Student: A phenylalanine sits on a strand in the middle of this site, with helices and loops around it. The target is a response regulator receiver protein from Desulfovibrionaceae, and the binder is a 63-residue minibinder.

Target: MSNKEISEMKLLVAEDSRPVMLVLKTYIKQLGIEPEYAESGTVAFDKLSSNKFDLAFMDVHMPEMDGREVVSRVREDGTTIPIIAMTTGDDPELLVSCLDAGYNSFLLKPIQKDELTQIIIKFHKKMN

Starting binder: LQPLRDLIDDLATMIADAKADGPDRASVASAETLERIRAFLRVILRRRTREDHRRRGLPPPPQ

The predicted pose of the binder on its target:
């Protein structure tokens, strides 16, 4: 059952910055996708634990619960979907810690439309 | 070890895409940043692969 159209993908976007969230919303909707949103790590954890998603984009630095903590906990619970870090830092050591927590790839902020689109397309193809 | 290898491969594609956008300063700076990240991650991969072989009693991997 991997013949899902790109517009049918279930995406989660976890981002606590409203201007960044609005930009991401605009980009993702251009692919025909209506994503779910989480404005904190706690909400992101609750949504990942309660709902099935195909792909998640998750800010690394969020108040209350850091993205790495969210990802580590959902991986312990058996979640296997790709989770993409969103980070302002070009710090490779941070990226290693993200991989160790269970993230799969990353995007550097500010997020560009083409980079976001290509990573969605990539993981949509992997669903085949 | 496999998630690190996968990301290193993804970075090669991301670097190629950034270079294909043209020689403007933003595209060049982005590719250089990604290359630096990729090079560092390859060092980490080599170190972790050697540590894994040591724990398993295998000879060191080739470079």
């Amino acid at each position: 059952m991997s013949n899902k159209e790109i517009s049918e993908m279930k995406l989660l976007v976890a981002e606590d910055s409203r201007p960044v969230m609005l930009v991401l919303k605009t980009y993702i909707k251009q692919l025909g996708i209506e994503p779910e949103y989480a404005e904190s790590g706690t909400v992101a954890f609750d949504k990942l634990s309660s709902n099935k998603f195909d792909l998640a984009f998750m800010d690394v630095h969020m108040p209350e619960m850091d993205g790495r903590e969210v990802v580590s906990r959902v991986r312990e619970d058996g979640t296997t979907i790709p989770i993409i870090a969103m980070t302002t830092g070009d710090d490779p050591e941070l990226l290693v810690s993200c991989l160790d927590a269970g993230y799969n790839s990353f995007l550097l902020k500010p997020i560009q439309k083409d980079e976001l689109t290509q990573i969605i397309i990539k993981f949509h193809k992997k669903m085949n | 070890l496999q998630p690190l290898r996968d990301l290193i491969d993804d970075l090669a594609t991301m670097i190629a895409d950034a270079k294909a956008d043209g020689p403007d300063r933003a595209s060049v700076a982005s590719a250089e940043t990604l290359e630096r990240i990729r090079a560092f991650l390859r060092v980490i991969l080599r170190r972790r692969t050697r540590e894994d072989h040591r724990r398993r009693g295998l000879p060191p991997p080739p470079q």

How does the binder meet that ring?

Tutor: Target Phe106 touches binder Leu7 and Leu11 on helix 1, and Leu34 and Ile37 on helix 2. Every residue we discuss numbered above 63 is the target's, and the rest are the binder's. All structures and binding outcomes here are computed predictions, not measurements.

Student: With the start as the current lead, should I expect p.Arg36Leu/p.Phe40Tyr/p.Arg48Ala to boost binding?

Tutor: No, expect a large decline. On helix 2, Phe40 rests against target Pro92 and Glu93, Arg48 forms a salt bridge with Asp100, and Arg36 has no steady partner. The variant cannot be placed reliably, so losing that bridge is only one possible cause.

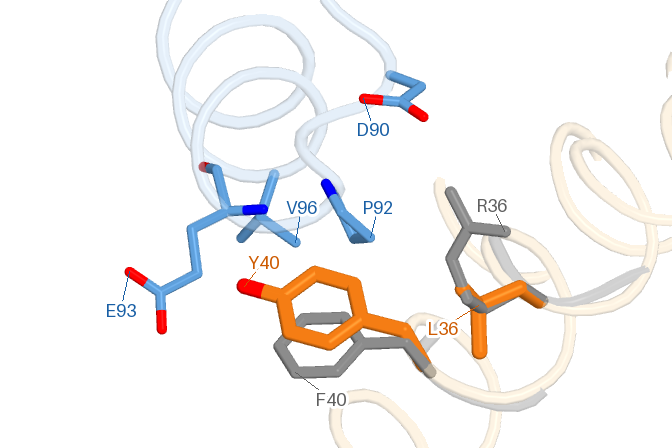
Swaps p.Arg36Leu/p.Phe40Tyr overlaid on the earlier pose near target Asp90, Pro92 and Glu93, with old side chains gray, new ones orange and target residues blue. Throughout, dashed lines are the polar contacts of just the one model drawn; the text counts only contacts that most of the models share.

Student: Does p.Leu34Glu/p.Arg36Met outperform the current lead at binding?

Tutor: No, it is predicted to underperform badly, with no dependable pose. Putting a carboxylate where Leu34 meets target Phe106 is plausibly costly, though the accompanying swap prevents a firm attribution.

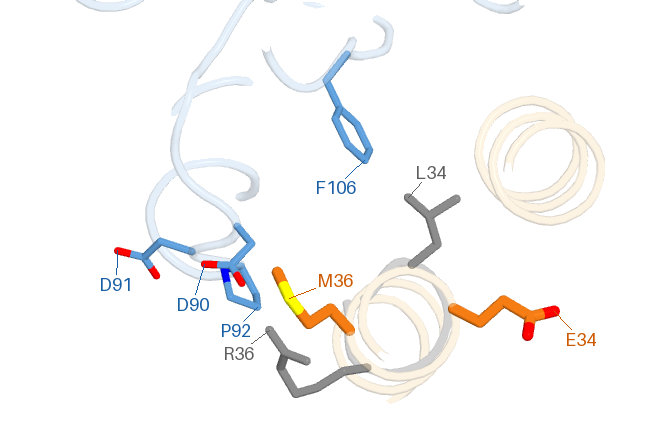
Swaps p.Leu34Glu/p.Arg36Met overlaid on the earlier pose beside target Asp90 and Phe106.

Student: Say whether p.Leu7Val/p.Asp10Trp/p.Arg48Asn hurts or helps binding.

Tutor: It hurts predicted binding greatly. Leu7 lies against target Leu99, Ser105 and Phe106, while Asp10, also on helix 1, pairs with Lys122. The new contacts are uncertain, but valine has less reach, and neither tryptophan nor asparagine can keep a salt bridge.

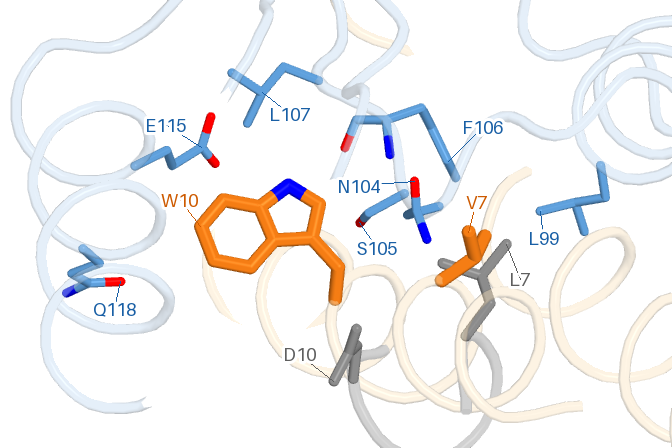
Swaps p.Leu7Val/p.Asp10Trp near target Leu99, Ser105 and Phe106.

Student: Does p.Arg36Glu/p.Arg48Val compromise recognition of the target?

Tutor: Yes, modelled recognition suffers, and no clear pose emerges. Valine cannot pair with target Asp100, and Glu36 might be repelled by nearby Asp90.

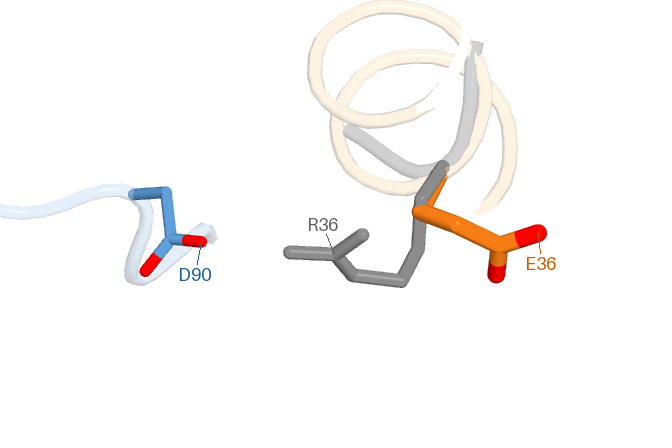
Swap p.Arg36Glu overlaid on the earlier pose near target Asp90.

Student: Tag p.Leu7Pro/p.Asp10Glu/p.Arg48Lys as better, worse or tie.

Tutor: Worse, by a wide predicted margin. Both charges survive, although their reach changes. Proline may distort helix 1 where it meets target Phe106, but without a trustworthy pose that remains an inference.

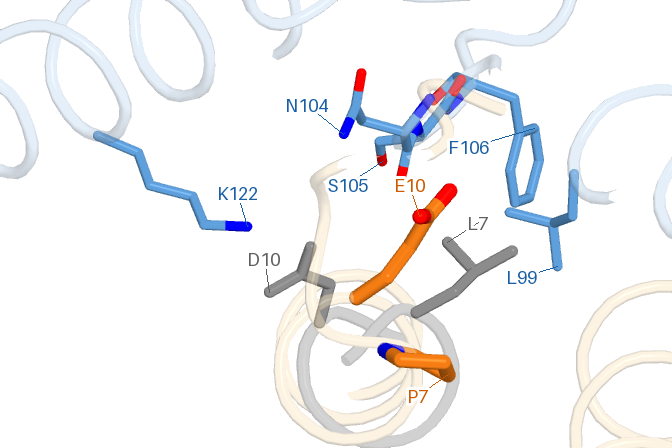
Swaps p.Leu7Pro/p.Asp10Glu overlaid on the earlier pose near target Leu99, Phe106 and Lys122.

Student: Should I expect p.Phe40Ile alone to boost binding?

Tutor: No, expect a decline. The binder's placement becomes uncertain. Isoleucine may cover target Pro92 and Glu93 less fully than the ring, a contact this starting design seems to need.

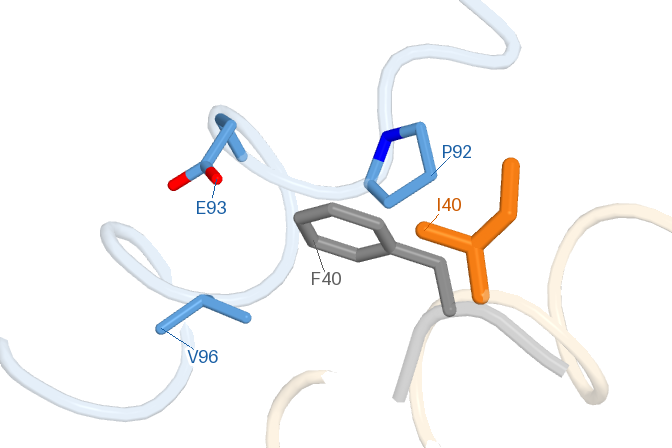
Swap p.Phe40Ile beside target Pro92, Glu93 and Val96.

Student: Does p.Ile37Leu/p.Arg48Glu outperform the current lead?

Tutor: No, it is expected to fall far short. Ile37 nestles among target Asp90, Leu95 and Phe106, where leucine's different branching may fit poorly. Glu48 could also repel Asp100. The model settles on no arrangement that would distinguish these explanations.

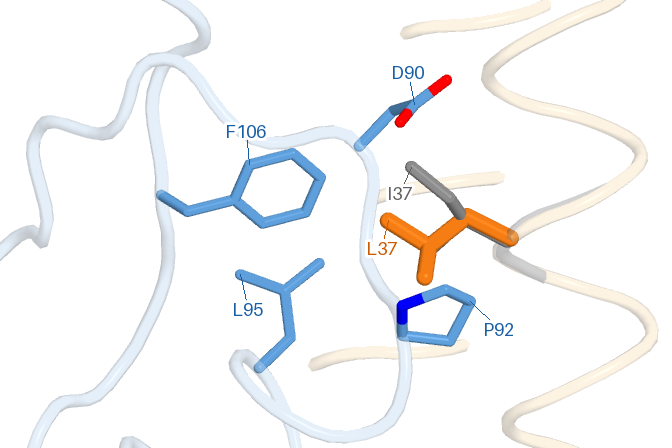
Swap p.Ile37Leu overlaid on the earlier pose among target Asp90, Leu95 and Phe106.

Student: Does p.Ile37Val hurt or help?

Tutor: It hurts, by prediction. Valine keeps isoleucine's branching but is one carbon smaller, which may loosen the fit against target Leu95 and Phe106. Its own contacts are unresolved.

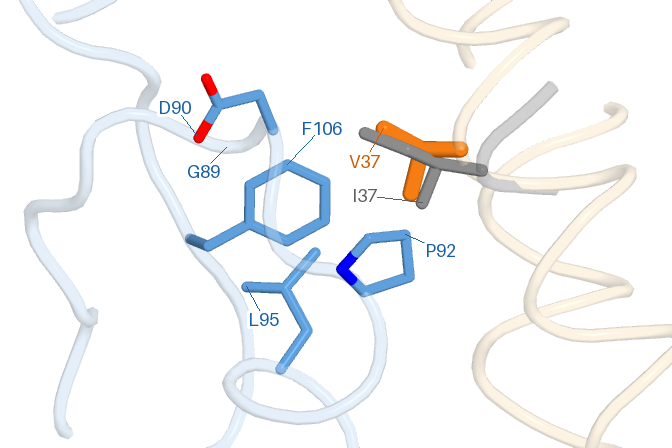
Swap p.Ile37Val among target Asp90, Leu95 and Phe106.

Student: Does p.Asp17Leu/p.Asp21Arg compromise recognition?

Tutor: No, predicted recognition improves greatly, and this becomes the current lead. Neither aspartate on helix 1 has a steady contact. Leu17 now lies against target Asp114, Glu115 and Gln118, while Arg21 touches Gln112 and bridges to Asp114 and Glu115. Binder Asp10 adds a hydrogen bond to Ser105, and Met14 meets Glu115. Replacing two acids near an acidic patch probably trades repulsion for attraction, though neither swap is tested alone.

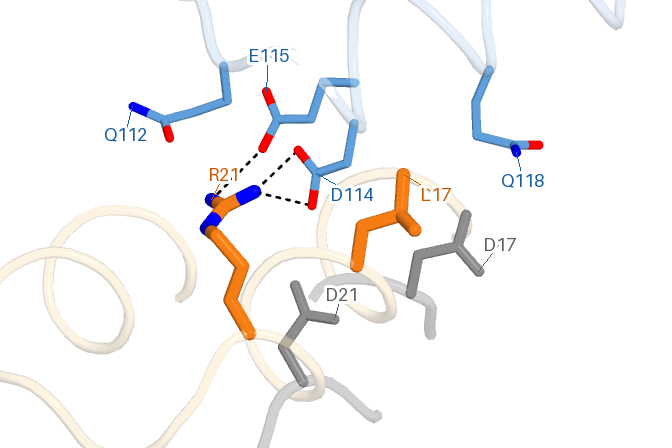
Swaps p.Asp17Leu/p.Asp21Arg beside target Gln112, Asp114, Glu115 and Gln118.

Student: How would you tag p.Leu7Phe/p.Leu17Arg/p.Phe40Ser: better, worse or tie?

Tutor: Worse in predicted binding. Position 7 loses target Leu99, and position 40 loses Glu93. Arg17 gains a salt bridge with Glu115 but leaves Asp114. Binder Leu11 also comes away from Phe106, and Asp10 loses its hydrogen bond, so the scattered losses seem to outweigh the gains.

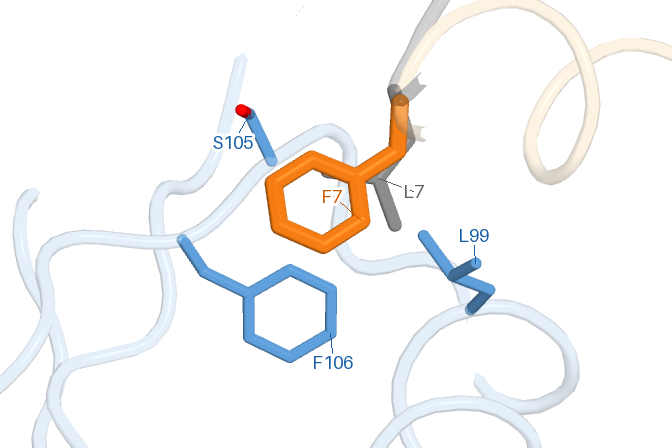
Swap p.Leu7Phe near target Leu99, Ser105 and Phe106.

Student: Should I expect a boost from p.Ser30Arg?

Tutor: Yes, a boost is predicted, and the swap is carried forward. Ser30 on helix 2 only grazes target Glu115. Arginine reaches far enough to form a salt bridge with it, lie along Leu108 and Gln112, and hydrogen-bond to the backbone of Leu108 and Pro110. This trial isolates the swap, so it earns the credit.

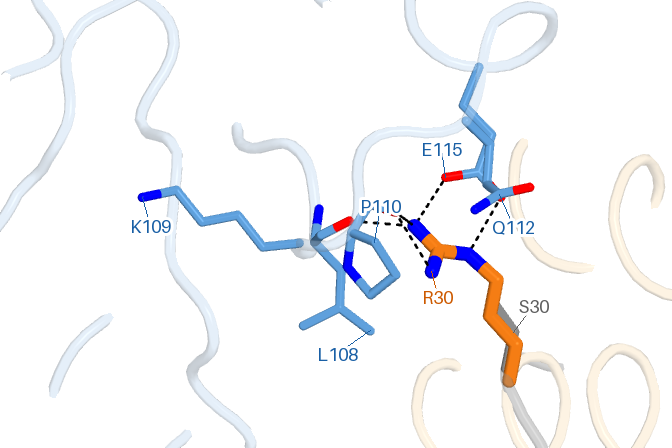
Swap p.Ser30Arg beside target Leu108, Pro110, Gln112 and Glu115.

Student: On this background, does p.Phe40Ile outperform the current lead?

Tutor: No, they are predicted to perform alike, so Phe40 stays. Isoleucine keeps target Pro92 and loses Glu93, while binder Leu41 reaches Pro92 and Arg36 bridges to Asp90. The same swap harms the starting design, so the broader interface presumably depends less on this ring.

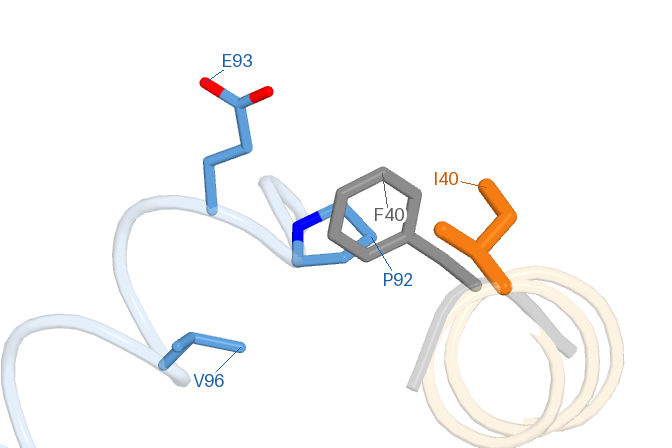
Swap p.Phe40Ile near target Pro92, Glu93 and Val96.

Student: Say whether p.Leu11Val/p.Leu34Phe/p.Phe40Gly hurts or helps.

Tutor: It helps predicted binding, and all three swaps enter the current lead. Val11 keeps the contact with target Phe106. Leu34 by now touches Leu108, whereas the larger Phe34 spans Phe106, Leu108 and Glu115. Gly40 hardly reaches Pro92, but binder Leu41 and Ile44 close in on it, with Ile44 also meeting Glu93. A better-filled centre and closer helix packing could both contribute.

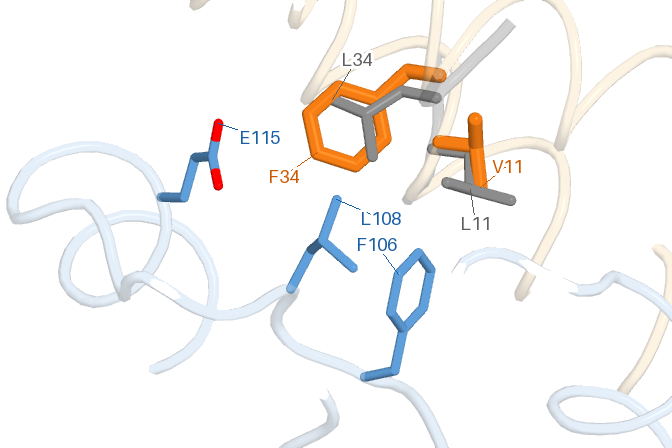
Swaps p.Leu11Val/p.Leu34Phe beside target Phe106, Leu108 and Glu115.

Student: Does p.Met14Phe/p.Thr33Arg compromise recognition?

Tutor: No, modelled recognition is about the same, and neither swap is kept. On helix 1, Phe14 adds target Phe106 and Leu107 to methionine's Glu115 and Ile119. On helix 2, Thr33 simply touches Asp90, while Arg33 bridges to it, meets Leu108 and hydrogen-bonds to the Thr88 backbone. Binder Ile37 loses Leu95, which may offset these additions.

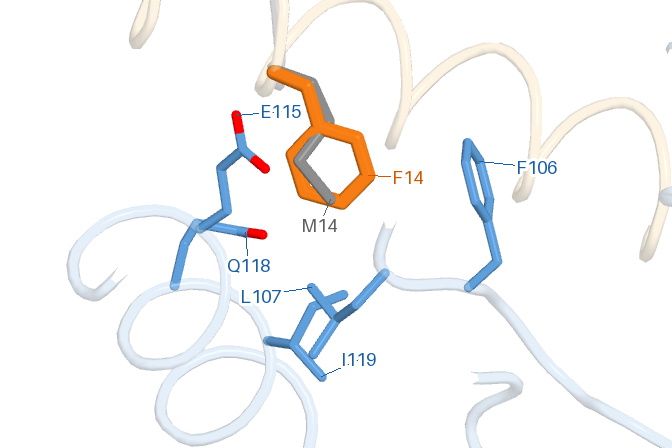
Swap p.Met14Phe among target Phe106, Leu107, Glu115 and Ile119.

Student: Better, worse or tie for p.Leu7Tyr/p.Met14Glu/p.Arg36Leu?

Tutor: Worse, the prediction says. Tyr7 retains leucine's partners, and position 36 gives up only a glancing contact with target Asp90. Glu14, however, sits close to the like-charged Glu115. Repulsion might explain why binder Val11, Leu17 and Thr33 lose Phe106, Asp114 and Asp90 respectively, though no swap is isolated.

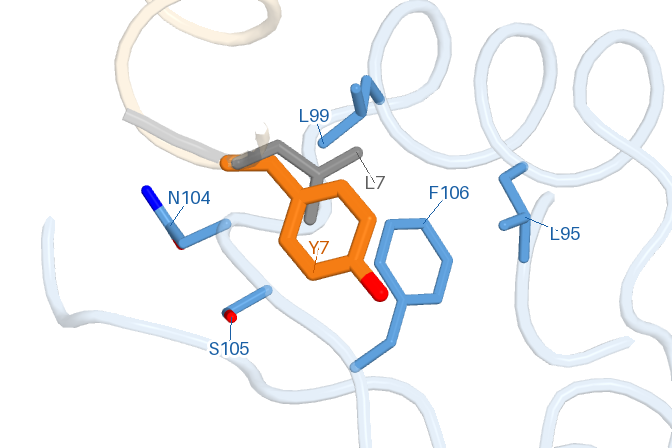
Swap p.Leu7Tyr near target Leu99, Ser105 and Phe106.

Student: Should I expect p.Arg21Asn/p.Thr33Arg to boost binding?

Tutor: No, expect little change, so the current lead stands. Asn21 replaces salt bridges to target Asp114 and Glu115 with a hydrogen bond to Asp114. Arg33 again engages Asp90, Leu108 and the Thr88 backbone, and binder Ile37 again loses Leu95. The gains and losses appear to cancel.

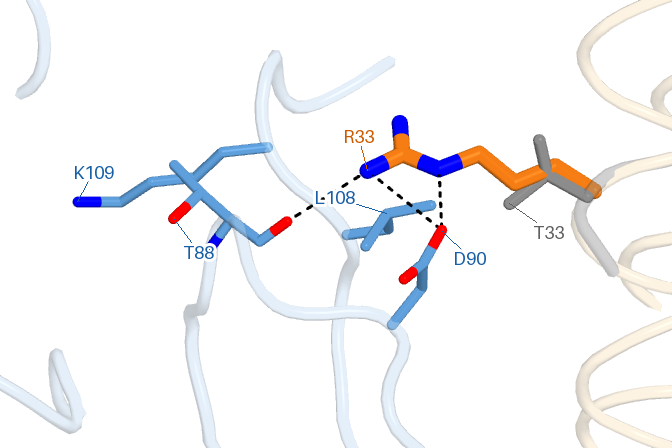
Swap p.Thr33Arg beside target Thr88, Asp90 and Leu108.

Student: Does p.Leu7Tyr/p.Ile44Lys outperform the current lead?

Tutor: No, it is computed to underperform. Tyr7 gains hydrogen bonds to the backbone of target Leu95 and Leu99, and Lys44 on helix 2 bridges to Glu93. But position 44 loses Pro92, binder Arg47 loses its own bridge to Glu93, and Phe34 leaves Phe106. The new polar contacts may come at the expense of more useful ones.

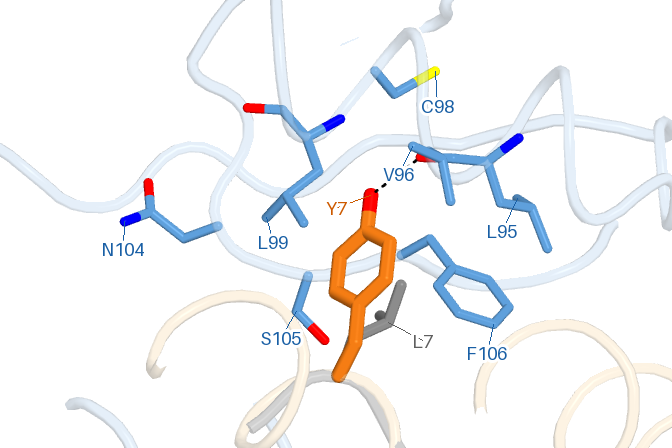
Swap p.Leu7Tyr among target Leu95, Leu99, Asn104 and Phe106.

Student: Which design ranks highest overall?

Tutor: The one carrying p.Leu11Val/p.Asp17Leu/p.Asp21Arg/p.Ser30Arg/p.Leu34Phe/p.Phe40Gly. Its predicted binding is far better than the start's, and its interface is modelled with confidence.

Its sequence: LQPLRDLIDDVATMIALAKARGPDRASVARAETFERIRAGLRVILRRRTREDHRRRGLPPPPQ

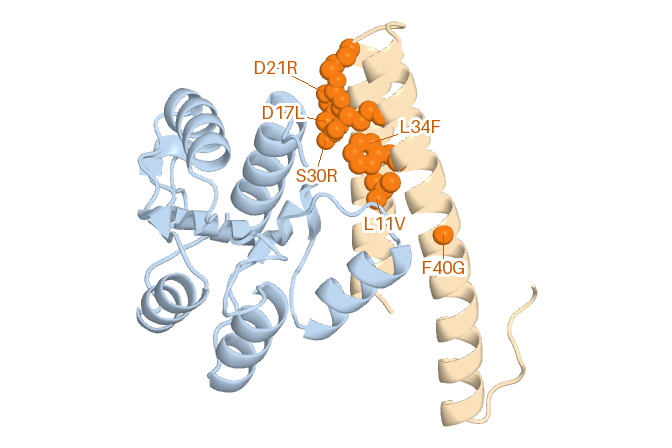
The whole final complex, with the target pale blue, the binder pale orange and side chains that differ from the start as orange spheres.

Student: So what does this target want from a binder?

Tutor: The predictions favor a nonpolar centre, with binder Leu7, Val11 and Phe34 around target Phe106, Ile37 against Leu95, and Leu41 and Ile44 over Pro92. Near target Asp114 and Glu115, they favor nonpolar side chains at binder positions 14 and 17 and arginines at 21 and 30, with the cleanest evidence for Arg30. Binder Asp10, Arg47 and Arg48 complete the rim by pairing with Lys122, Glu93 and Asp100. Position 40 can apparently do without its ring once the interface is broader.

They disfavor shortening Ile37 and, as far as combined swaps can show, acids facing Phe106 or the acidic patch. Every variant replacing Leu7 or Arg48 also ranks lower, although always alongside other swaps. Extra contacts that displace existing packing, as with Arg33 or Tyr7, bring no predicted gain in the combinations tried.